Client: The target is a response regulator transcription factor from Pseudomonadota: MLKVVIIDGNSITRNLLSTLLVAGGHDVIGDSNTSDAGLARAIKLQPQIVCIDIGETSDQGFGMLDLLRESLPKALIFLVSGNMDPAIVQGASQRGIHGFIVKPFNPVTVQTIIRNAILKIARQQQARATAATEAATPNVKPIEDAR

The starting minibinder is: MFVSIKVTPEQLEDFERVFIKFEENYPKVLVFPVYLEGKDGEPYATVYIFAEKEDMKKLFKSLKENGKRDYSKPTVYGNEKLN

In silico complex, binder last:
């Protein structure tokens, strides 16, 4: 169960996605429109997952992703769109988002996208933990005459 | 280099298995499945991939060797070619 915030200019879309995420066992702790105040409120809630529709591929839209990445560096960010063209995919991927959700929502694919991103992060964290353990292990010296 | 391919959910599982192993050795490779609904409601994905050209070649070689048959031809964006 992870804390989710939904950011979308369309309240019907926010309600539909909220219903799907709650059914998937997530805790939707808020939603907002894409205004500056809406983004600030969403960031203040400190979610673990953000689902955001930035609208058109524009500097303003991609700027929302930059703000979220800077303000919520540990959050998983999913881009929501009614049409996922290559320019949107390229711009969002360059900004380090974790996945893409296409409208209209399909409950199975929404859950699959989020689960796969969570599993990927968990595998990355396990790999870092293993590397840290190996780095922290001292070299074993012979007990007898190691000078 | 930026490409996309169409995959089925079954191919995506095999693709994910190959990609996880590939990511361990090639951390600059980024893969984003975008799930879509096809005819009769059966899901498929357009998988968008970002990688340097040499890593992209190695990834597609690995998919061909370890994946299911007959992935769709990749769509390449920009001026680079995938050989």
């Amino acid at each position: 169960m992870l804390k989710v915030v939904i950011i979308d200019g369309n309240s019907i879309t926010r309600n539909l996605l909220s219903t799907l995420l709650v059914a998937g066992g997530h805790d939707v702790i808020g939603d907002s429109n894409t205004s500056d105040a809406g983004l600030a409120r969403a960031i203040k809630l400190q979610p673990q997952i953000v689902c955001i529709d930035i609208g058109e591929t524009s500097d303003q839209g991609f700027g929302m992703l930059d703000l979220l990445r800077e303000s919520l560096p540990k959050a998983l960010i999913f881009l929501v769109s009614g049409n996922m063209d290559p320019a949107i995919v390229q711009g969002a991927s360059q900004r380090g988002i974790h996945g893409f959700i296409v409208k209209p929502f399909n409950p199975v694919t929404v859950q699959t996208i989020i689960r796969n991103a969570i599993l990927k992060i968990a595998r990355q964290q396990q790999a870092r933990a293993t590397a840290a353990t190996e780095a922290a292990t001292p070299n074993v010296k012979p007990i007898e005459d190691a000078r | 280099m930026f490409v996309s391919i169409k995959v089925t959910p079954e191919q995506l599982e095999d693709f994910e298995r190959v990609f996880i192993k590939f990511e361990e050795n090639y951390p600059k490779v980024l893969v984003f499945p975008v799930y879509l609904e096809g005819k009769d409601g059966e899901p498929y994905a357009t998988v968008y991939i970002f990688a340097e050209k040499e890593d992209m070649k190695k990834l597609f070689k690995s998919l061909k060797e370890n994946g299911k048959r007959d992935y769709s031809k990749p769509t390449v964006y920009g001026n680079e070619k995938l050989n």

Where do they meet?

Consultant: The binder's strands cover a largely nonpolar surface. Its Phe2, Tyr48, Phe50 and Tyr77 lie against the target helix bearing Pro86, Val89, Gln90 and Ser93, while its Phe32, Val34 and Leu36 reach target strand residues Phe100 and Val102. Binder Tyr35, Ile20 and Glu23 meet a helical stretch of the target from Thr109 to Arg123. All structures and binding effects here are computed estimates, untested by experiment.

Client: Does predicted binding rise after mutating binder phenylalanines 32 and 50 to tyrosine?

Consultant: No, it stays about flat, so the starting design remains the parent, the best so far. Tyr32 keeps the packing against target Ser93 and Phe100 and adds a hydrogen bond to the Ile97 backbone. Tyr50 loses target Val89, Gln90 and Ser93 and only grazes Gln94. A gain and a loss may cancel.

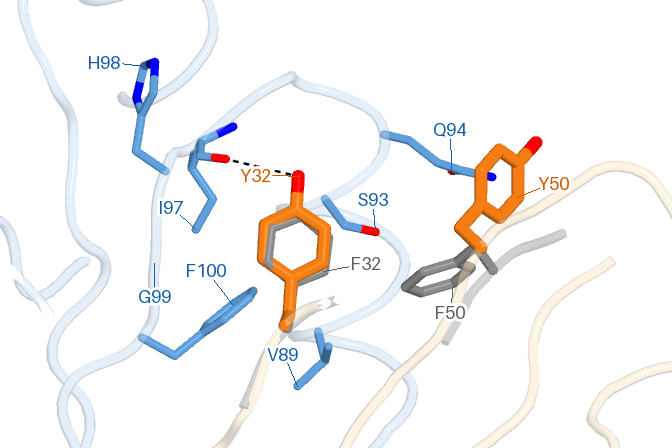
Phenylalanines 32 and 50 to tyrosine, with old side chains gray, new ones orange, and target residues, including Ser93, Ile97 and Phe100, blue. In every panel, a dashed line is a polar contact in that particular model; some don't hold up in repeat predictions, and the text doesn't count them.

Client: Say we mutate phenylalanine 2 to glycine and phenylalanine 32 to leucine. Gain, loss, or no real change?

Consultant: A large predicted loss. In the parent, Phe2 covers target Pro86, Val89 and Gln90, and Phe32 meets target Ser93 and Phe100. The mutant cannot be placed reliably. Losing both rings probably strips away packing, though neither mutation can be blamed alone.

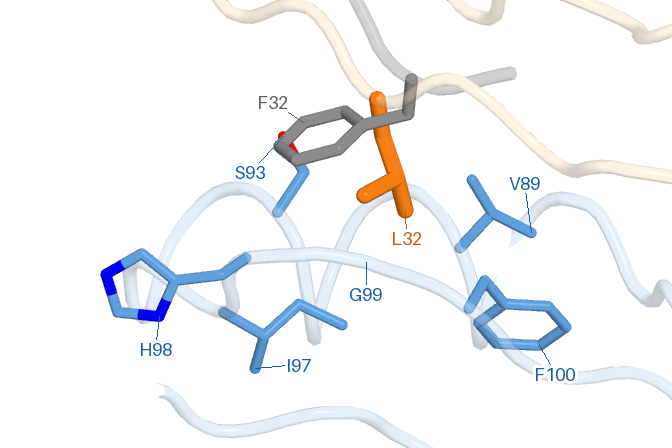
Phenylalanine 32 to leucine, near target Ser93 and Phe100.

Client: How would you tag the tyrosine 48 to glutamine mutant: better, worse or tie?

Consultant: Far worse, by prediction. Tyr48 rests on target Val89, and with glutamine no dependable complex emerges. A flexible polar amide is probably a poor substitute for a ring against valine's methyl groups.

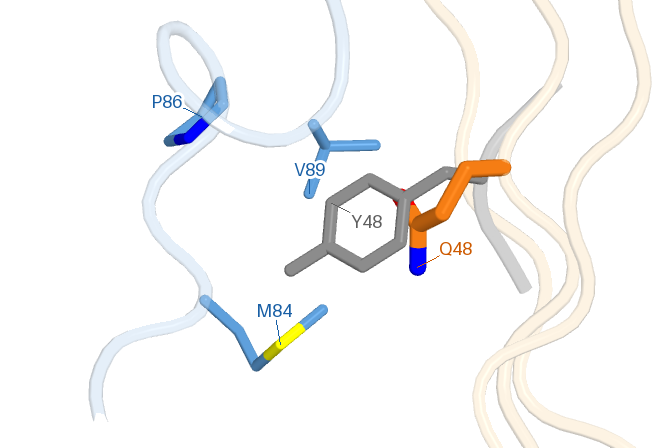
Tyrosine 48 to glutamine, near target Met84, Pro86 and Val89.

Client: Does isoleucine 5 to valine bring stronger binding than the parent's?

Consultant: Yes, stronger binding is predicted, and this mutant becomes the parent. Neither residue, on the binder's first strand, touches the target consistently, so contacts don't explain the gain. Removing one carbon might help the binder's own packing.

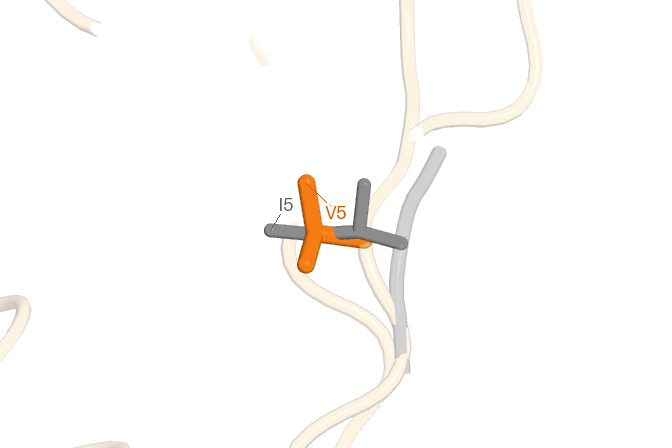
Isoleucine 5 to valine, with no target residue close enough to draw.

Client: Does binding rise after phenylalanine 32 to lysine plus tyrosine 77 to leucine?

Consultant: No, predicted binding falls steeply. In this parent, Phe32 contacts target Ser93, His98, Gly99 and Phe100. Lys32 keeps only Ser93 and lies near target Lys120, where like charges may repel. Leu77 still meets target Pro86, but its share of the loss is unknown. The binder shifts, and a new hydrogen bond from its Glu37 to target Asn106 doesn't rescue it.

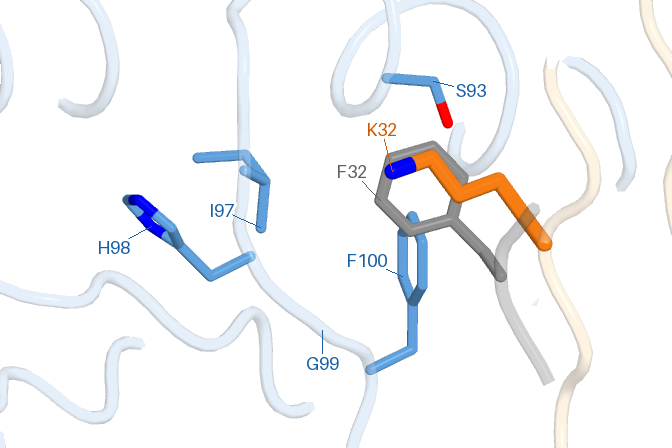
Phenylalanine 32 to lysine, near target Ser93, His98 and Phe100.

Client: Suppose we change phenylalanine 2 to valine. Gain, loss, or no real change?

Consultant: A heavy computed loss. With the ring over target Pro86, Val89 and Gln90 gone, the binder has no convincing placement. Valine is also hydrophobic, which suggests this position needs reach or a flat face as well.

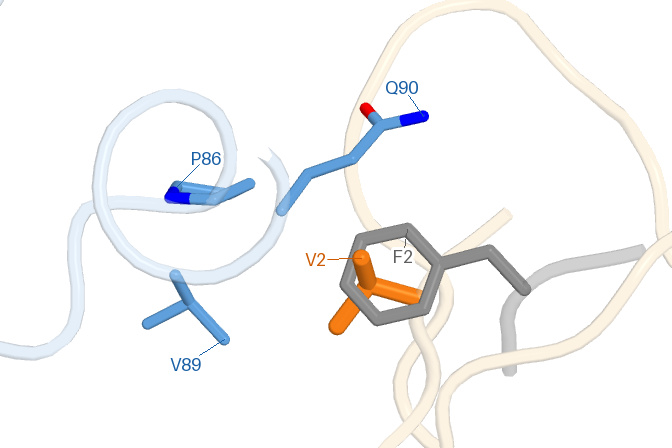
Phenylalanine 2 to valine, near target Pro86, Val89 and Gln90.

Client: Better, worse or tie for phenylalanine 32 to tryptophan?

Consultant: Much worse in the prediction. Phe32 fits against target Ser93 and the stretch from His98 to Phe100, whereas the mutant's binding geometry is uncertain. Tryptophan's double ring may be too bulky there.

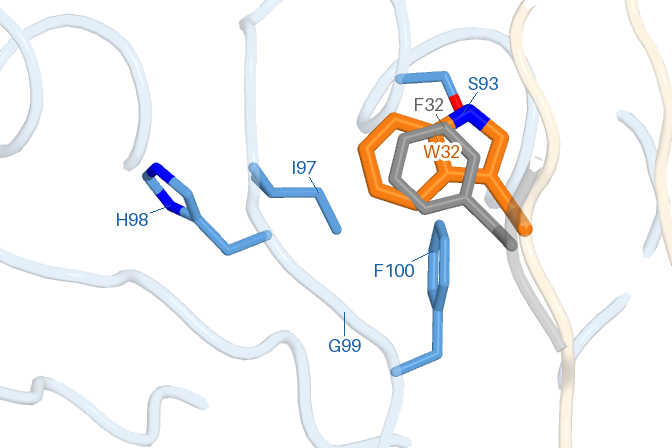
Phenylalanine 32 to tryptophan, near target Ser93, Gly99 and Phe100.

Client: Does tyrosine 48 to aspartate strengthen binding over the parent?

Consultant: No, modelled binding weakens sharply. Tyr48 now covers target Pro86 as well as Val89, and the mutant yields no trustworthy arrangement. A short, charged side chain would lose that packing and be costly to bury.

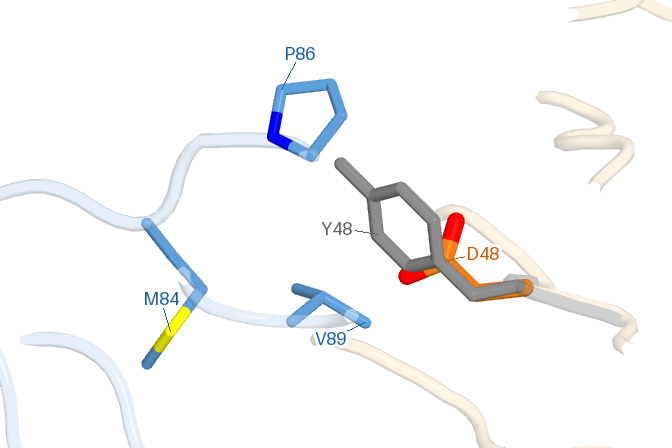
Tyrosine 48 to aspartate, laid onto the parent's pose, near target Pro86 and Val89.

Client: Does binding go up after proline 33 to leucine?

Consultant: No, it is predicted to fall. Pro33, on the binder's second strand, only brushes target Phe100, and leucine adds just a glancing contact with target Asn116. That explains little, though proline may shape the backbone between binder Phe32 and Val34.

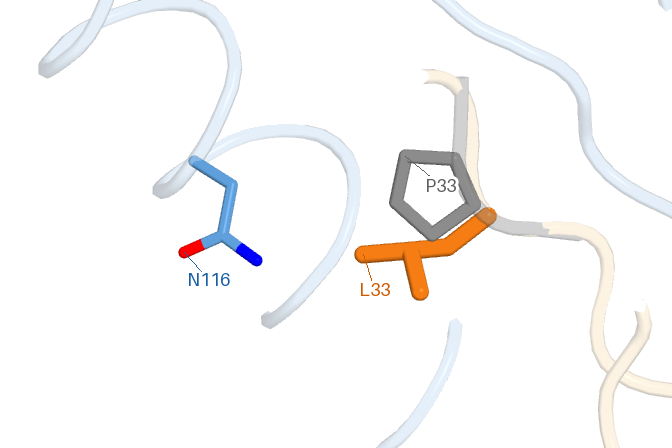
Proline 33 to leucine, near target Asn116.

Client: Say we combine valine 34 to phenylalanine with glutamate 37 to valine. Gain, loss, or neither?

Consultant: A large loss is expected. Val34 nestles against target Met84 and Phe100, while Glu37 has no lasting target contact. The mutant has no clear docking position. Crowding by the new ring is plausible, but the two mutations aren't separated.

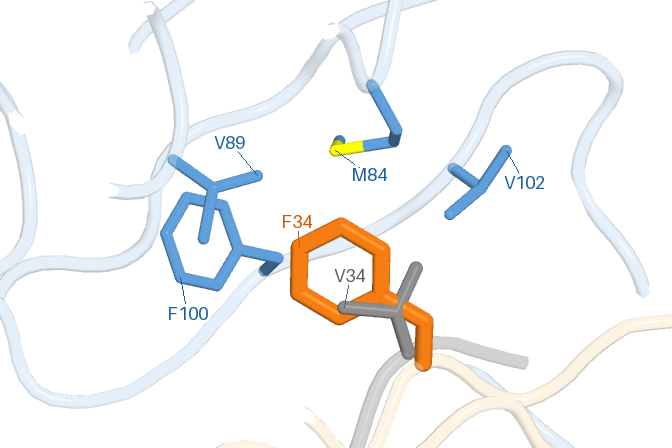
Valine 34 to phenylalanine, near target Met84, Phe100 and Val102.

Client: Which tag fits lysine 28 to glutamate with glutamate 37 to lysine: better, worse or tie?

Consultant: Better, by prediction, and both mutations join Val5 in the parent. Position 28 is in a binder loop and 37 on the second strand. Neither holds a steady target contact before or after, so the cause is unclear. The rearranged surface charge might help at longer range.

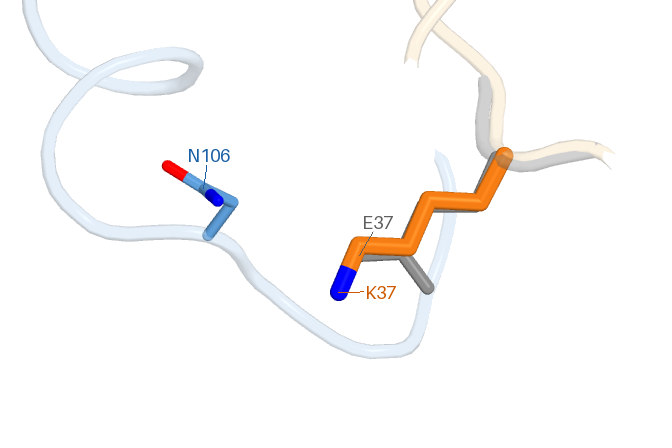
Glutamate 37 to lysine, near target Asn106.

Client: Does phenylalanine 2 to tyrosine with phenylalanine 32 to histidine give stronger binding than that parent?

Consultant: No, predicted binding weakens greatly. Phe2 lies on target Pro86, Val89 and Gln90, and Phe32 now on target Ser93, Ile97, His98 and Phe100. The mutant's contacts can't be assigned reliably. Both replacement rings are more polar, and either could be harder to bury.

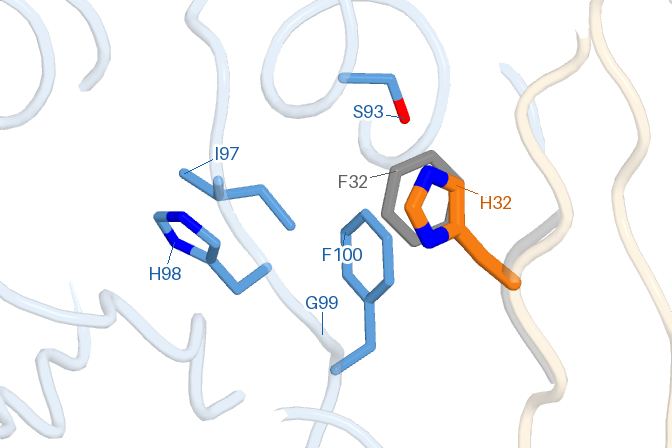
Phenylalanine 32 to histidine, laid onto the parent's pose, near target Ser93 and Phe100.

Client: Does binding rise after tyrosine 77 to proline?

Consultant: No, computed binding drops a long way. Tyr77 leans on target Pro86, and the mutant finds no well-defined position. Proline removes both the aromatic ring and a backbone hydrogen bond donor, so it may cost the contact and distort the binder's fourth strand.

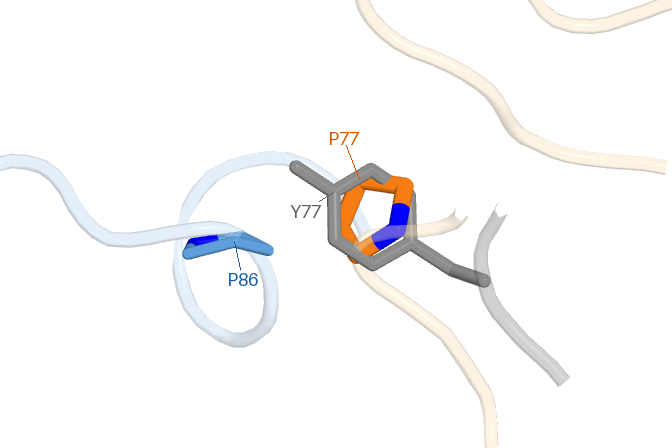
Tyrosine 77 to proline, laid onto the parent's pose, near target Pro86.

Client: Suppose we mutate phenylalanines 32 and 50 to asparagine. Gain, loss, or no real change?

Consultant: A large predicted loss, and the binder shifts. Asn32 hydrogen bonds to target Ser93 and retains Phe100 but loses Ile97 and His98. Asn50 loses target Val89 and only skims Gln90, Ser93 and Gln94. The hydrogen bond apparently cannot repay the lost packing.

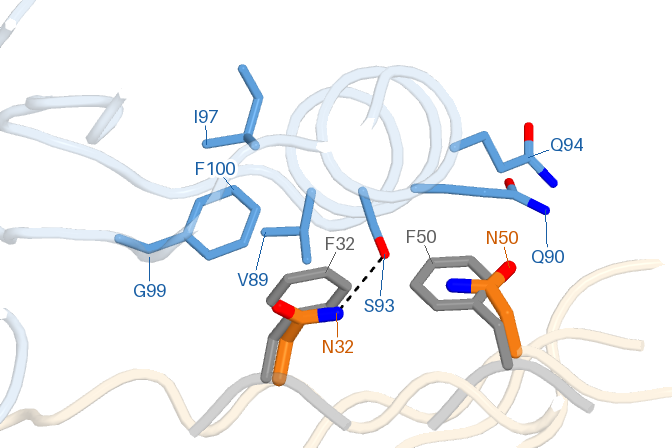
Phenylalanines 32 and 50 to asparagine, near target Val89, Ser93 and Phe100.

Client: Tag tyrosine 48 to valine: better, worse or tie?

Consultant: Far worse, as modelled, with no credible complex. Valine is nonpolar but probably too short to cover target Pro86 and Val89 as Tyr48 does. Together with glutamine and aspartate, it points to a need for the broad ring.

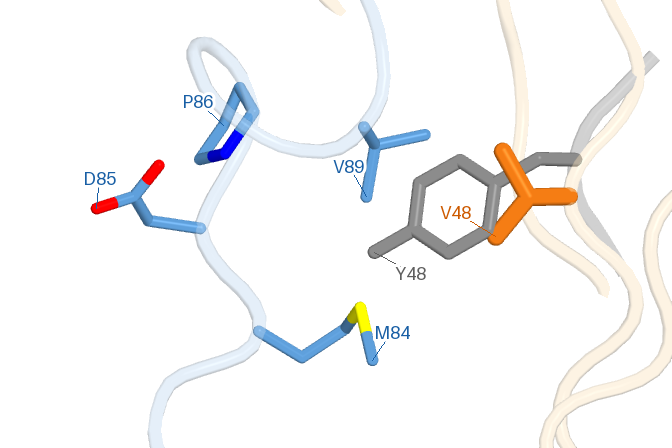
Tyrosine 48 to valine, near target Met84, Pro86 and Val89.

Client: Does tyrosine 35 to leucine with tyrosine 77 to methionine bring stronger binding than the parent's?

Consultant: No, much weaker binding is expected. Tyr35 sits against target Thr109 and Ile113, and Tyr77 against target Pro86. The mutant's placement is unresolved. Aliphatic side chains may not reproduce the packing of flat rings, though either mutation could be responsible.

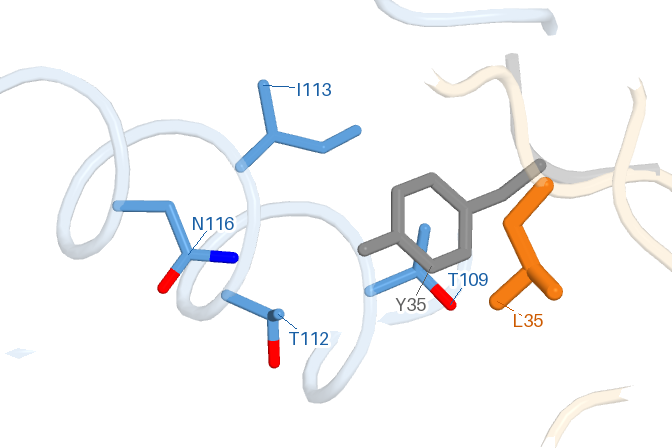
Tyrosine 35 to leucine, laid onto the parent's pose, near target Thr109 and Ile113.

Client: Which design comes out best overall?

Consultant: The one carrying isoleucine 5 to valine, lysine 28 to glutamate and glutamate 37 to lysine. It is predicted to bind far better than the start, with a confidently modelled interface. Its sequence is: MFVSVKVTPEQLEDFERVFIKFEENYPEVLVFPVYLKGKDGEPYATVYIFAEKEDMKKLFKSLKENGKRDYSKPTVYGNEKLN

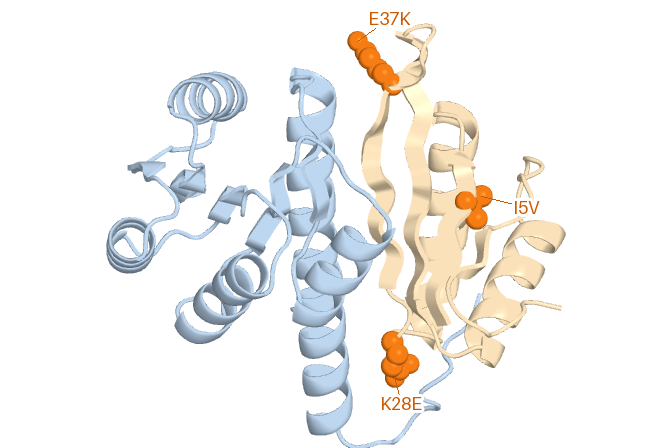
The final complex, with the target pale blue, the binder pale orange, and side chains that differ from the start as orange spheres.

Client: So what does this target want from a binder?

Consultant: The predictions favor aromatic cover for the target helix around Pro86 and Val89. Single mutations support binder Phe2 and Tyr48 most clearly. The case for Phe50 rests on paired mutations, and that for Tyr77 on pairs and a proline. At binder position 32, they favor a phenylalanine-sized ring against target Ser93 and Phe100, with tyrosine tolerated in one double mutant.

The best design also keeps Pro33, nonpolar Val34 and Leu36 against the target strand, and Tyr35 against target Thr109 and Ile113. Its Ile20 packs against target Arg123, and its Glu23 forms a salt bridge with that arginine, in place of the starting one with target Lys120.

The predictions argue against trading the interface rings for small or charged side chains, or enlarging position 32 to tryptophan. They favor keeping the contact face intact and adjusting residues outside it, where the modelled gains arise.